The target was a winged helix-turn-helix domain-containing protein from Cohaesibacter, possibly a single domain of it. Its binding site was largely helical and mixed hydrophobic side chains with basic ones and a few loop residues.

Target sequence: MSGTLGLYVSDEQLCDLLGVGKDKGRIAFQELEIQGFPRKDKLFANKRYFPAVKAFLDDRNGLSRESEPLLTQDGEENWDG

Starting antibody Fv: VH: QVQLVQSGAEVKKPGSSVKVSCKASGGNINFLIISWVRQAPGQGLEWMGWILQVFGAANYAQKFQGRVIITADESSNTAYMELNSLKSEDTAVYYCAKIDLLFSISDTISVIRLFDIWGQGTMVTVSS VL: DIVLTQTPLSLPVSLGDQASISCRSSQSLLLSDGNNSLHWYLQKPGQSPKLLIYKASNRASGVPDRFSGSGSGTDFTLKISRVEAEDLGVYFCSQTLQFIPITFGAGTKLELK

Computed backbone of the complex, before any changes:
């Protein structure tokens, strides 16, 4: 998918991107929803918006969106966990 | 800025175990990807495994499967690498290192992994 | 596992020389977005490795422009246009296309003649 739709990821895709097991990842993502982990969006095939996932994880590491530039298109961005 | 400080050098006998610590500051260990890499004297780098604790994920190189245990403790903000059944060939400097994820977001999402922050290294000597 | 073969393993130089180090991968490191998952690290004597070049050709922050990386797919080269004393040490290529396991080349020791 391209554009905004290409930024939505399934839990399987997210596990692959993060290098985690699919069963453990899926459970952890669901448990983190209480803390604001981006929920699945029914209008986008029950996928999660990846930029929001990345922002959630960055925030947990003490990184703030206001503190660091976000390179969300053709740029690069580090996930310093 | 994340920093990683490792425990001190150890001298061990063959058949014993070693547990090296890697304390993080400037970041939460639970959300860091912490990798362990070793370097035998005068030799290259060898990846051992990594952990991403928030997702309960720990993965090991096939060579070390069954002998290495990588853990993380959120309360002490510390990762650990335990290597069992030590042999003289395990004599090496053991590094913890943070894996950084570079996302390229355009038509697709791709990820590149890098070692960006390294601990100072822990010399483990296995001698009879 | 992806095997990285570095040549040469030892590279004696005089200060001011151009240096060239090769890294060959057992399989393509090219991603679908056109980037290569091949990186270079420098380990100076007594120090931990430090990132030098990422994605085959991008210099890490603070790395002088006398360092350049090139190549794609399976064949990669690191060049130093004029070697300085601070450049001495061991250079490792690394691939992260597969991250279980991440693999390294055997290293190239850049040393004075």
């Amino acid at each position: 998918m391209s554009g905004t739709l290409g930024l939505y990821v399934s839990d399987e895709q997210l596990c692959d991107l993060l290098g985690v097991g699919k069963d453990k990842g899926r459970i952890a993502f669901q448990e983190l929803e209480i803390q604001g982990f981006p929920r699945k969006d029914k209008l986008f095939a029950n996928k999660r918006y990846f930029p929001a996932v990345k922002a959630f994880l960055d925030d947990r590491n003490g990184l703030s969106r206001e503190s660091e530039p976000l390179l969300t298109q053709d740029g690069e961005e580090n996930w310093d966990g | 800025q994340v920093q990683l400080v490792q425990s001190g050098a150890e001298v061990k006998k063959p058949g014993s175990s070693v547990k090296v610590s890697c304390k993080a500051s400037g970041g939460n260990i639970n959300f860091l990807i912490i990798s362990w890499v070793r370097q035998a004297p005068g030799q290259g780098l060898e990846w051992m495994g990594w952990i991403l604790q928030v997702f309960g994920a720990a993965n090991y190189a096939q060579k070390f499967q069954g002998r290495v245990i990588i853990t993380a403790d959120e309360s002490s903000n510390t990762a650990y690498m335990e290597l069992n059944s030590l042999k003289s060939e395990d004599t090496a400097v053991y590094y913890c290192a943070k894996i950084d994820l570079l996302f390229s977001i355009s038509d697709t999402i791709s990820v590149i992994r890098l070692f960006d922050i390294w601990g100072q290294g822990t010399m483990v000597t296995v001698s009879s | 596992d992806i095997v990285l073969t570095q040549t040469p393993l030892s590279l004696p130089v005089s200060l001011g020389d151009q240096a060239s180090i090769s890294c060959r991968s057992s399989q393509s490191l090219l991603l679908s977005d056109g980037n290569n998952s091949l990186h270079w690290y420098l380990q100076k004597p007594g120090q931990s490795p430090k990132l030098l070049i990422y994605k085959a050709s991008n210099r890490a922050s603070g790395v002088p422009d006398r360092f350049s990386g090139s190549g794609s797919g399976t064949d990669f080269t690191l060049k130093i246009s004029r070697v300085e004393a601070e450049d001495l040490g061991v250079y490792f290529c690394s691939q992260t296309l597969q991250f279980i396991p991440i693999t390294f080349g055997a290293g190239t020791k850049l040393e004075l003649k």

Numbering runs sequentially along each chain, with no antibody numbering scheme. Nothing here was measured: every structure and outcome was a prediction. The starting design served as the first lead, and each mutant was built on the current lead and compared with it.

## Mutant 1

Heavy-chain Arg113Asp replaced a CDR-H3 arginine hydrogen-bonded to the backbone of target Leu17. Predicted binding placed the mutant far below the current lead, and no reliable pose emerged. Aspartate is short and negative, so it probably could neither reach the backbone carbonyl nor donate a hydrogen bond to it.

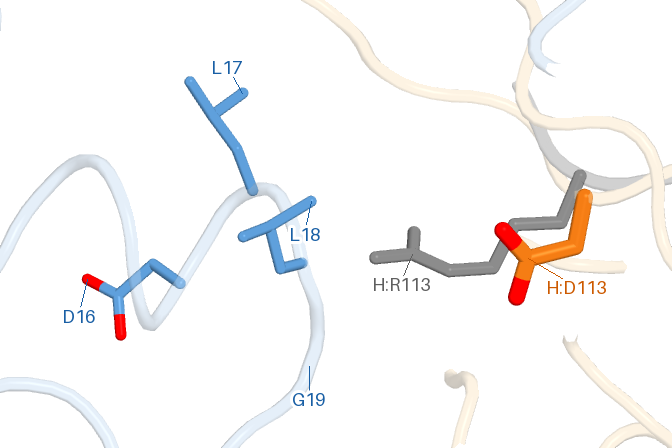
Heavy-chain Arg113Asp is overlaid on the earlier pose near target Leu17 and Leu18, with the old side chain gray, the new one orange and target residues blue. Here and below, any dashes link polar atoms that lie close in one sampled model; some don't hold up in repeat predictions, and the text doesn't count them.

## Mutant 2

Heavy-chain Ala57Ile + Ile105Tyr enlarged residues that rested on target Val20 and on target Leu7 and Phe50, respectively. The modelled complex seemed more loosely bound. Both kept their partners, with Ile57 adding target Lys24 and Tyr105 adding target Glu77, but heavy-chain Gly56 lost its backbone hydrogen bond to Lys24. Extra bulk beside that glycine may have displaced it, though neither edit was tested alone.

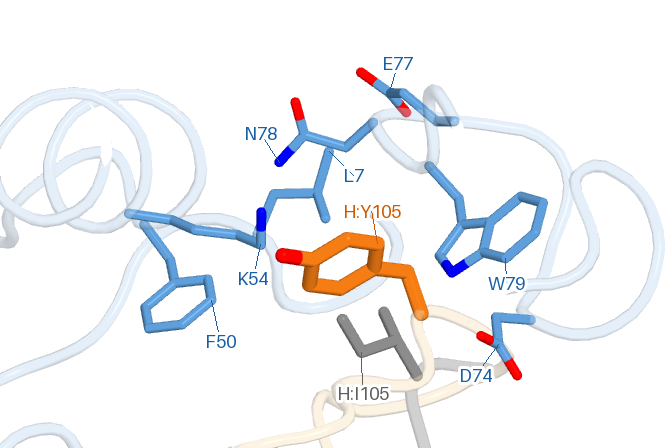
Heavy-chain Ile105Tyr is shown with target Leu7, Phe50 and Glu77.

## Mutant 3

Light-chain Phe99Asn changed a CDR-L3 ring lying against target Gly19. In the model, this mutant bound about as well as the current lead and was not adopted. Asn99 only grazed target Asp16 and Gly19, and the heavy-chain Gly56 hydrogen bond disappeared. Heavy-chain gains may have compensated: Trp50 hydrogen-bonded to the target Gly19 backbone, Leu52 met target Val20, and Phe55 reached target Phe37.

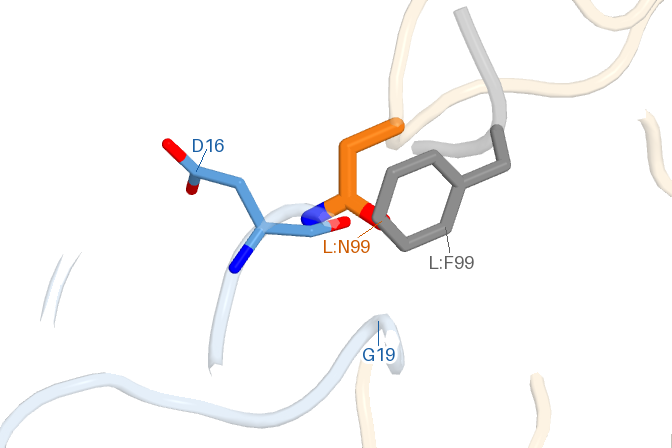
Light-chain Phe99Asn is shown near target Asp16 and Gly19, with the old binder overlaid on the new pose.

## Mutant 4

Heavy-chain Phe31Leu + Phe55Asn removed two rings. Phe31, in CDR-H1, lay against target Arg60 and made a backbone hydrogen bond to target Asn61. Phe55, in CDR-H2, sat among target Leu18, Val20, Ala28, Phe29 and Leu32. Predicted binding deteriorated sharply, leaving no dependable pose. A small polar amide likely suited that hydrophobic pocket poorly, though Phe31Leu may have contributed.

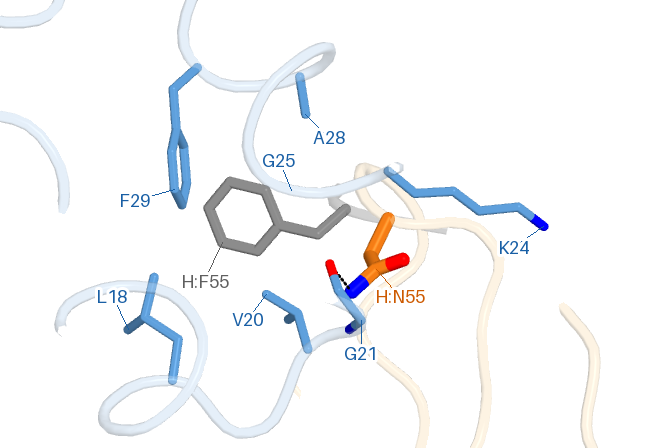
Heavy-chain Phe55Asn is shown with target Leu18, Val20, Ala28 and Phe29.

## Mutant 5

Heavy-chain Phe55Tyr added only a hydroxyl to the ring in that same pocket. Computed binding was far down against the current lead, and the complex could not be modelled with confidence. The pocket probably lacked room or a hydrogen-bonding partner for the hydroxyl, so keeping an aromatic ring was not enough.

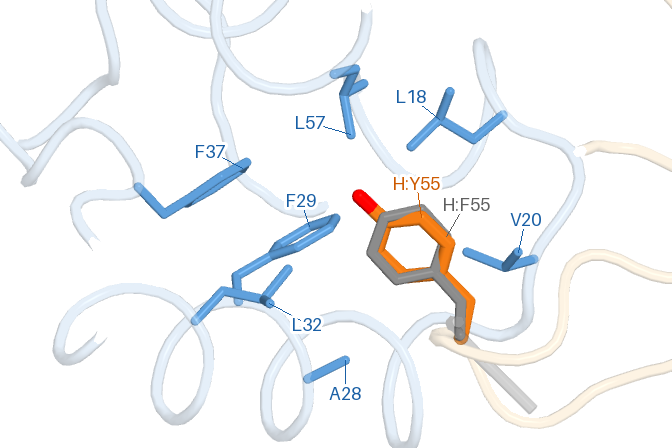
Heavy-chain Phe55Tyr is shown among target Leu18, Val20, Phe29 and Leu32.

## Mutant 6

Light-chain Lys55His altered a CDR-L2 lysine that formed a salt bridge with target Glu76. The antibody became a weaker predicted binder. His55 found no lasting partner and the pose moved: heavy-chain Phe55 gained target Phe37, while heavy-chain Ile105 left target Phe50. Histidine, shorter and mostly uncharged, presumably could not sustain the ion pair.

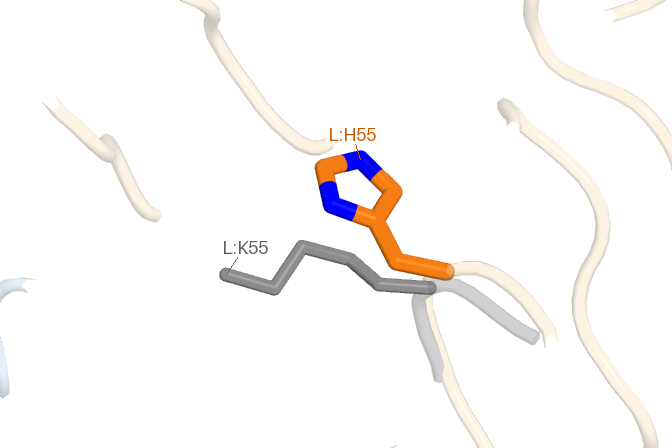
Light-chain Lys55His is shown with the old binder overlaid on the new pose and no target residue close enough to draw.

## Mutant 7

Heavy-chain Gly27Gln + Asn59Ser + Lys98Tyr spanned all three heavy-chain CDRs. Gly27 brushed target Asn61, Asn59 brushed target Gly19, and Lys98 had no stable contact. The prediction put this mutant below the current lead, without a trustworthy pose. So little contact was at stake that altered loop shape was a plausible, unproven cause.

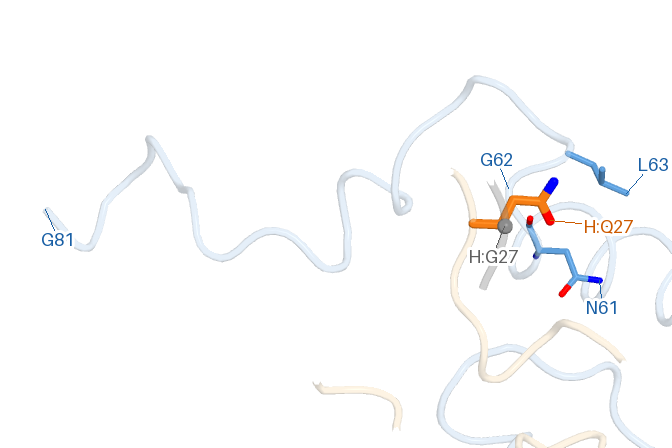
Heavy-chain Gly27Gln is shown near target Asn61, Gly62 and Leu63.

## Mutant 8

Heavy-chain Ser110Thr + Leu114Val came with light-chain Leu31Lys; none of the original residues touched the target consistently. The modelled complex seemed more tightly bound, and this mutant became the current lead. Of the new residues, only Thr110 approached the target, skimming Leu17. The pose shifted, with heavy-chain Arg113 gaining a hydrogen bond to the target Leu18 backbone and heavy-chain Ile105 losing target Leu7. The benefit may have come indirectly, through CDR-H3 positioning.

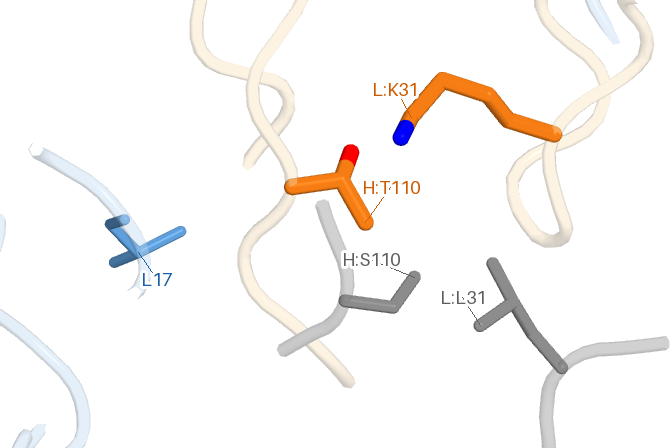
Heavy-chain Ser110Thr and light-chain Leu31Lys are shown with target Leu17.

## Mutant 9

Heavy-chain Gln53Arg + Val54Ile + Val114Leu changed two CDR-H2 residues and restored the original Leu114. Only Val54 had a steady partner, target Leu32. Modelled against the target, the mutant was seemingly a weaker binder. Ile54 retained Leu32 and the other two stayed out of contact, but the pose moved and light-chain Phe99 left target Gly19. The contacts did not reveal which edit was responsible.

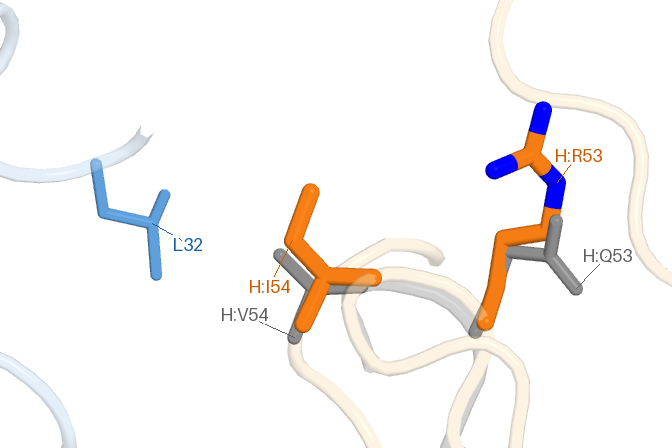
Heavy-chain Val54Ile and Gln53Arg are shown with target Leu32.

## Mutant 10

Heavy-chain Asn28Asp + Phe55His were combined with light-chain Asn35Phe. Asn28 grazed target Arg60, Phe55 filled its pocket, which by then included target Leu57, and Asn35 had no regular partner. Predicted binding fell steeply, and no credible pose remained. A polar imidazole in the hydrophobic pocket was the likeliest cause, consistent with the asparagine and tyrosine mutants.

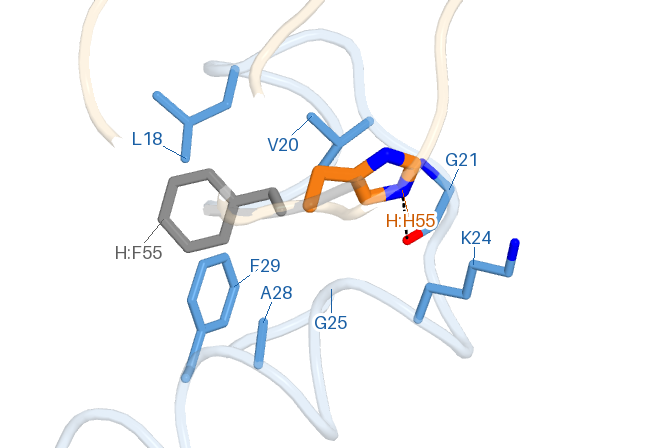
Heavy-chain Phe55His is shown with target Leu18, Val20, Ala28 and Phe29.

## Mutant 11

Heavy-chain Ile105Val + Val111Arg were paired with light-chain Asp33Tyr. Ile105 leaned on target Phe50 and Val111 on target Leu17, while Asp33 made no persistent contact. Computed binding was well down on the current lead, by a large margin and with no reliable pose. A long, charged arginine probably fitted badly against Leu17, though trimming Ile105 could also have cost packing.

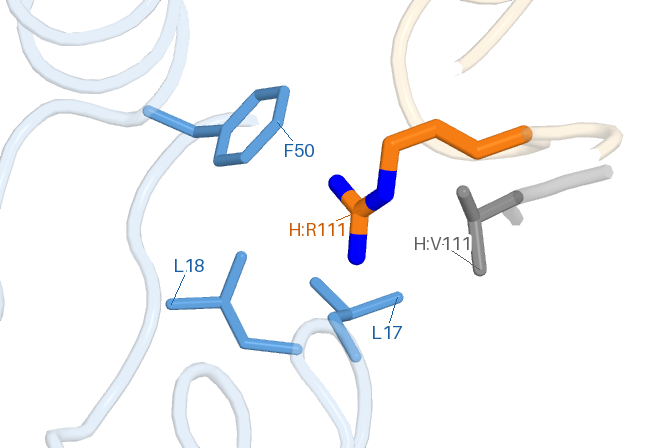
Heavy-chain Val111Arg is overlaid on the earlier pose near target Leu17, Leu18 and Phe50.

## Mutant 12

Heavy-chain Asp100Tyr + Ser106Asn + Ile109Thr all fell in CDR-H3. Asp100 skimmed target Ser64, Ser106 lacked a steady partner, and Ile109 nestled against target Leu7, Leu17 and Phe50. The antibody became a much weaker predicted binder, and its placement was uncertain. Threonine plausibly covered this nonpolar patch poorly, but its effect was not isolated.

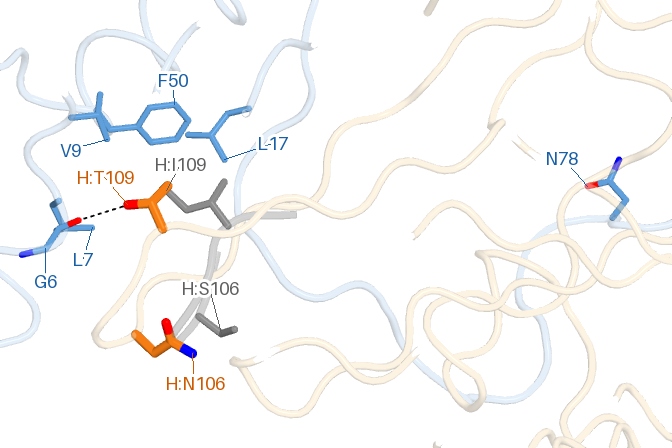
Heavy-chain Ile109Thr and Ser106Asn are shown with target Leu7, Leu17 and Phe50.

## Mutant 13

Heavy-chain Gln53Ser + Phe55Ala + Asp100His changed a noncontacting glutamine, the pocket phenylalanine and the aspartate near target Ser64. The mutant was predicted to fall below the current lead. Ala55 kept only target Val20, His100 met target Leu70, and Ser53 remained free. In the shifted pose, heavy-chain Phe31 gained target Leu57 and Arg113 lost its bond to target Leu18. The drop was smaller than with polar residues at position 55, suggesting that emptying the pocket cost less than burying a polar group, although accompanying edits blurred the comparison.

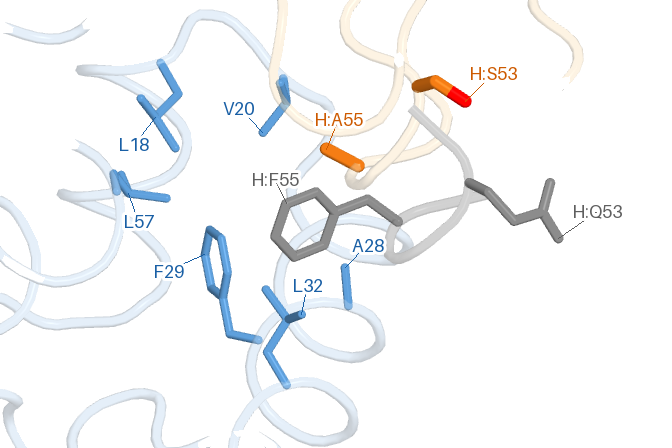
Heavy-chain Phe55Ala and Gln53Ser are shown with target Leu18, Val20, Phe29 and Leu32.

## Mutant 14

Heavy-chain Phe103Trp enlarged a CDR-H3 ring that contacted target Phe50 and Lys54. The modelled complex seemed tighter, and the mutant became the current lead. Trp103 kept both partners and added target Leu17 and Leu18, while a shift in pose let heavy-chain Asn59 hydrogen-bond to the target Gly19 backbone. The broader indole likely covered more hydrophobic surface.

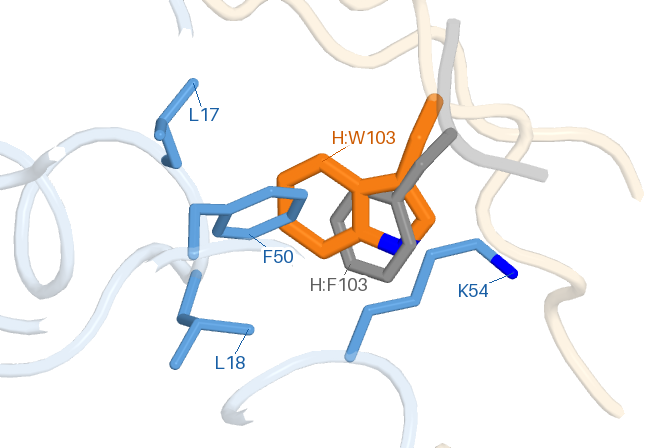
Heavy-chain Phe103Trp is shown with target Leu17, Leu18, Phe50 and Lys54.

## Mutant 15

Heavy-chain Ala58Thr and light-chain Gln98His changed CDR-H2 and CDR-L3 residues with no stable target contact. The modelled mutant was seemingly a stronger binder and took over as the current lead. Neither new residue engaged the target, but the pose moved. Heavy-chain Asp100 formed a salt bridge with target Lys54, Phe31 gained target Phe56, Phe55 traded target Ala28 for Phe37, and Trp103 left target Leu17 and Leu18. The gain was probably indirect and could not be assigned to either edit.

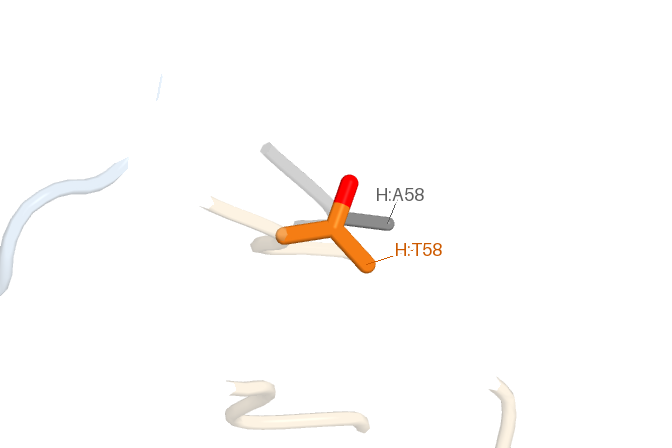
Heavy-chain Ala58Thr is shown with no target residue close enough to draw.

## Mutant 16

Heavy-chain Gly56Glu replaced the glycine whose backbone hydrogen-bonded to target Lys24. Predicted binding deteriorated. Despite its opposite charge, Glu56 only brushed Lys24. As the pose shifted, heavy-chain Asp100 lost its salt bridge, Phe55 swapped target Phe37 back for Ala28, and Trp103 exchanged target Leu7 for Leu17 and Leu18. Glycine may have allowed a loop conformation that glutamate disfavored.

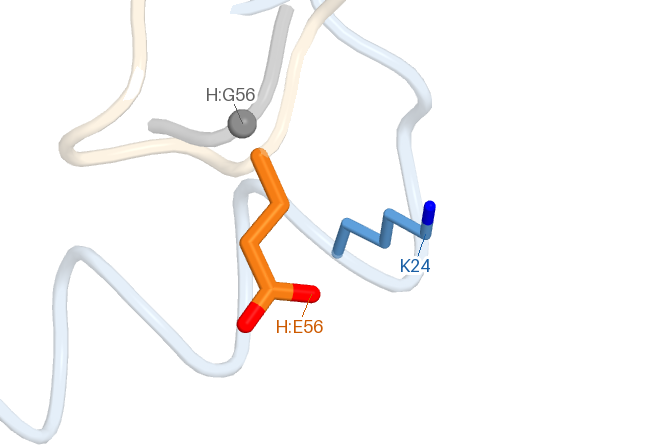
Heavy-chain Gly56Glu is shown with target Lys24.

## Best design and lessons

Mutant 15 was the overall best, predicted to bind far better than the start, with a confidently modelled interface. It carried heavy-chain Ala58Thr + Phe103Trp + Ser110Thr + Leu114Val and light-chain Leu31Lys + Gln98His.

Final sequence: VH: QVQLVQSGAEVKKPGSSVKVSCKASGGNINFLIISWVRQAPGQGLEWMGWILQVFGATNYAQKFQGRVIITADESSNTAYMELNSLKSEDTAVYYCAKIDLLWSISDTITVIRVFDIWGQGTMVTVSS VL: DIVLTQTPLSLPVSLGDQASISCRSSQSLLKSDGNNSLHWYLQKPGQSPKLLIYKASNRASGVPDRFSGSGSGTDFTLKISRVEAEDLGVYFCSQTLHFIPITFGAGTKLELK

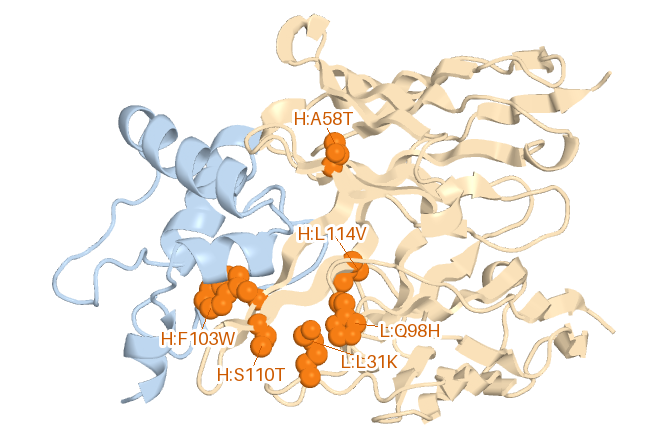
The whole final complex is shown with the target pale blue, the binder pale orange and side chains differing from the start as orange spheres.

The predictions favored hydrophobic anchors from the heavy chain. Position 55 called for phenylalanine in the pocket lined by target Leu18, Val20, Phe29 and Leu32. Position 103 preferred tryptophan against target Phe50 and Lys54. Less certainly, since they changed only alongside other edits, heavy-chain Ile105, Ile109 and Val111 suited the surface around target Leu7, Leu17 and Phe50, and heavy-chain Phe31 suited target Phe56 and Arg60.

Among polar contacts, the predictions favored heavy-chain Arg113 as a donor to the target Leu17 backbone and heavy-chain Gly56 beside target Lys24. Light-chain Lys55 outperformed histidine, although its salt bridge was absent from the final model, whereas light-chain position 99 tolerated asparagine. The changes to avoid were polar groups in the position 55 pocket, even a single hydroxyl, acidic residues at heavy-chain 56 or 113, and probably polar or charged residues at heavy-chain 109 and 111.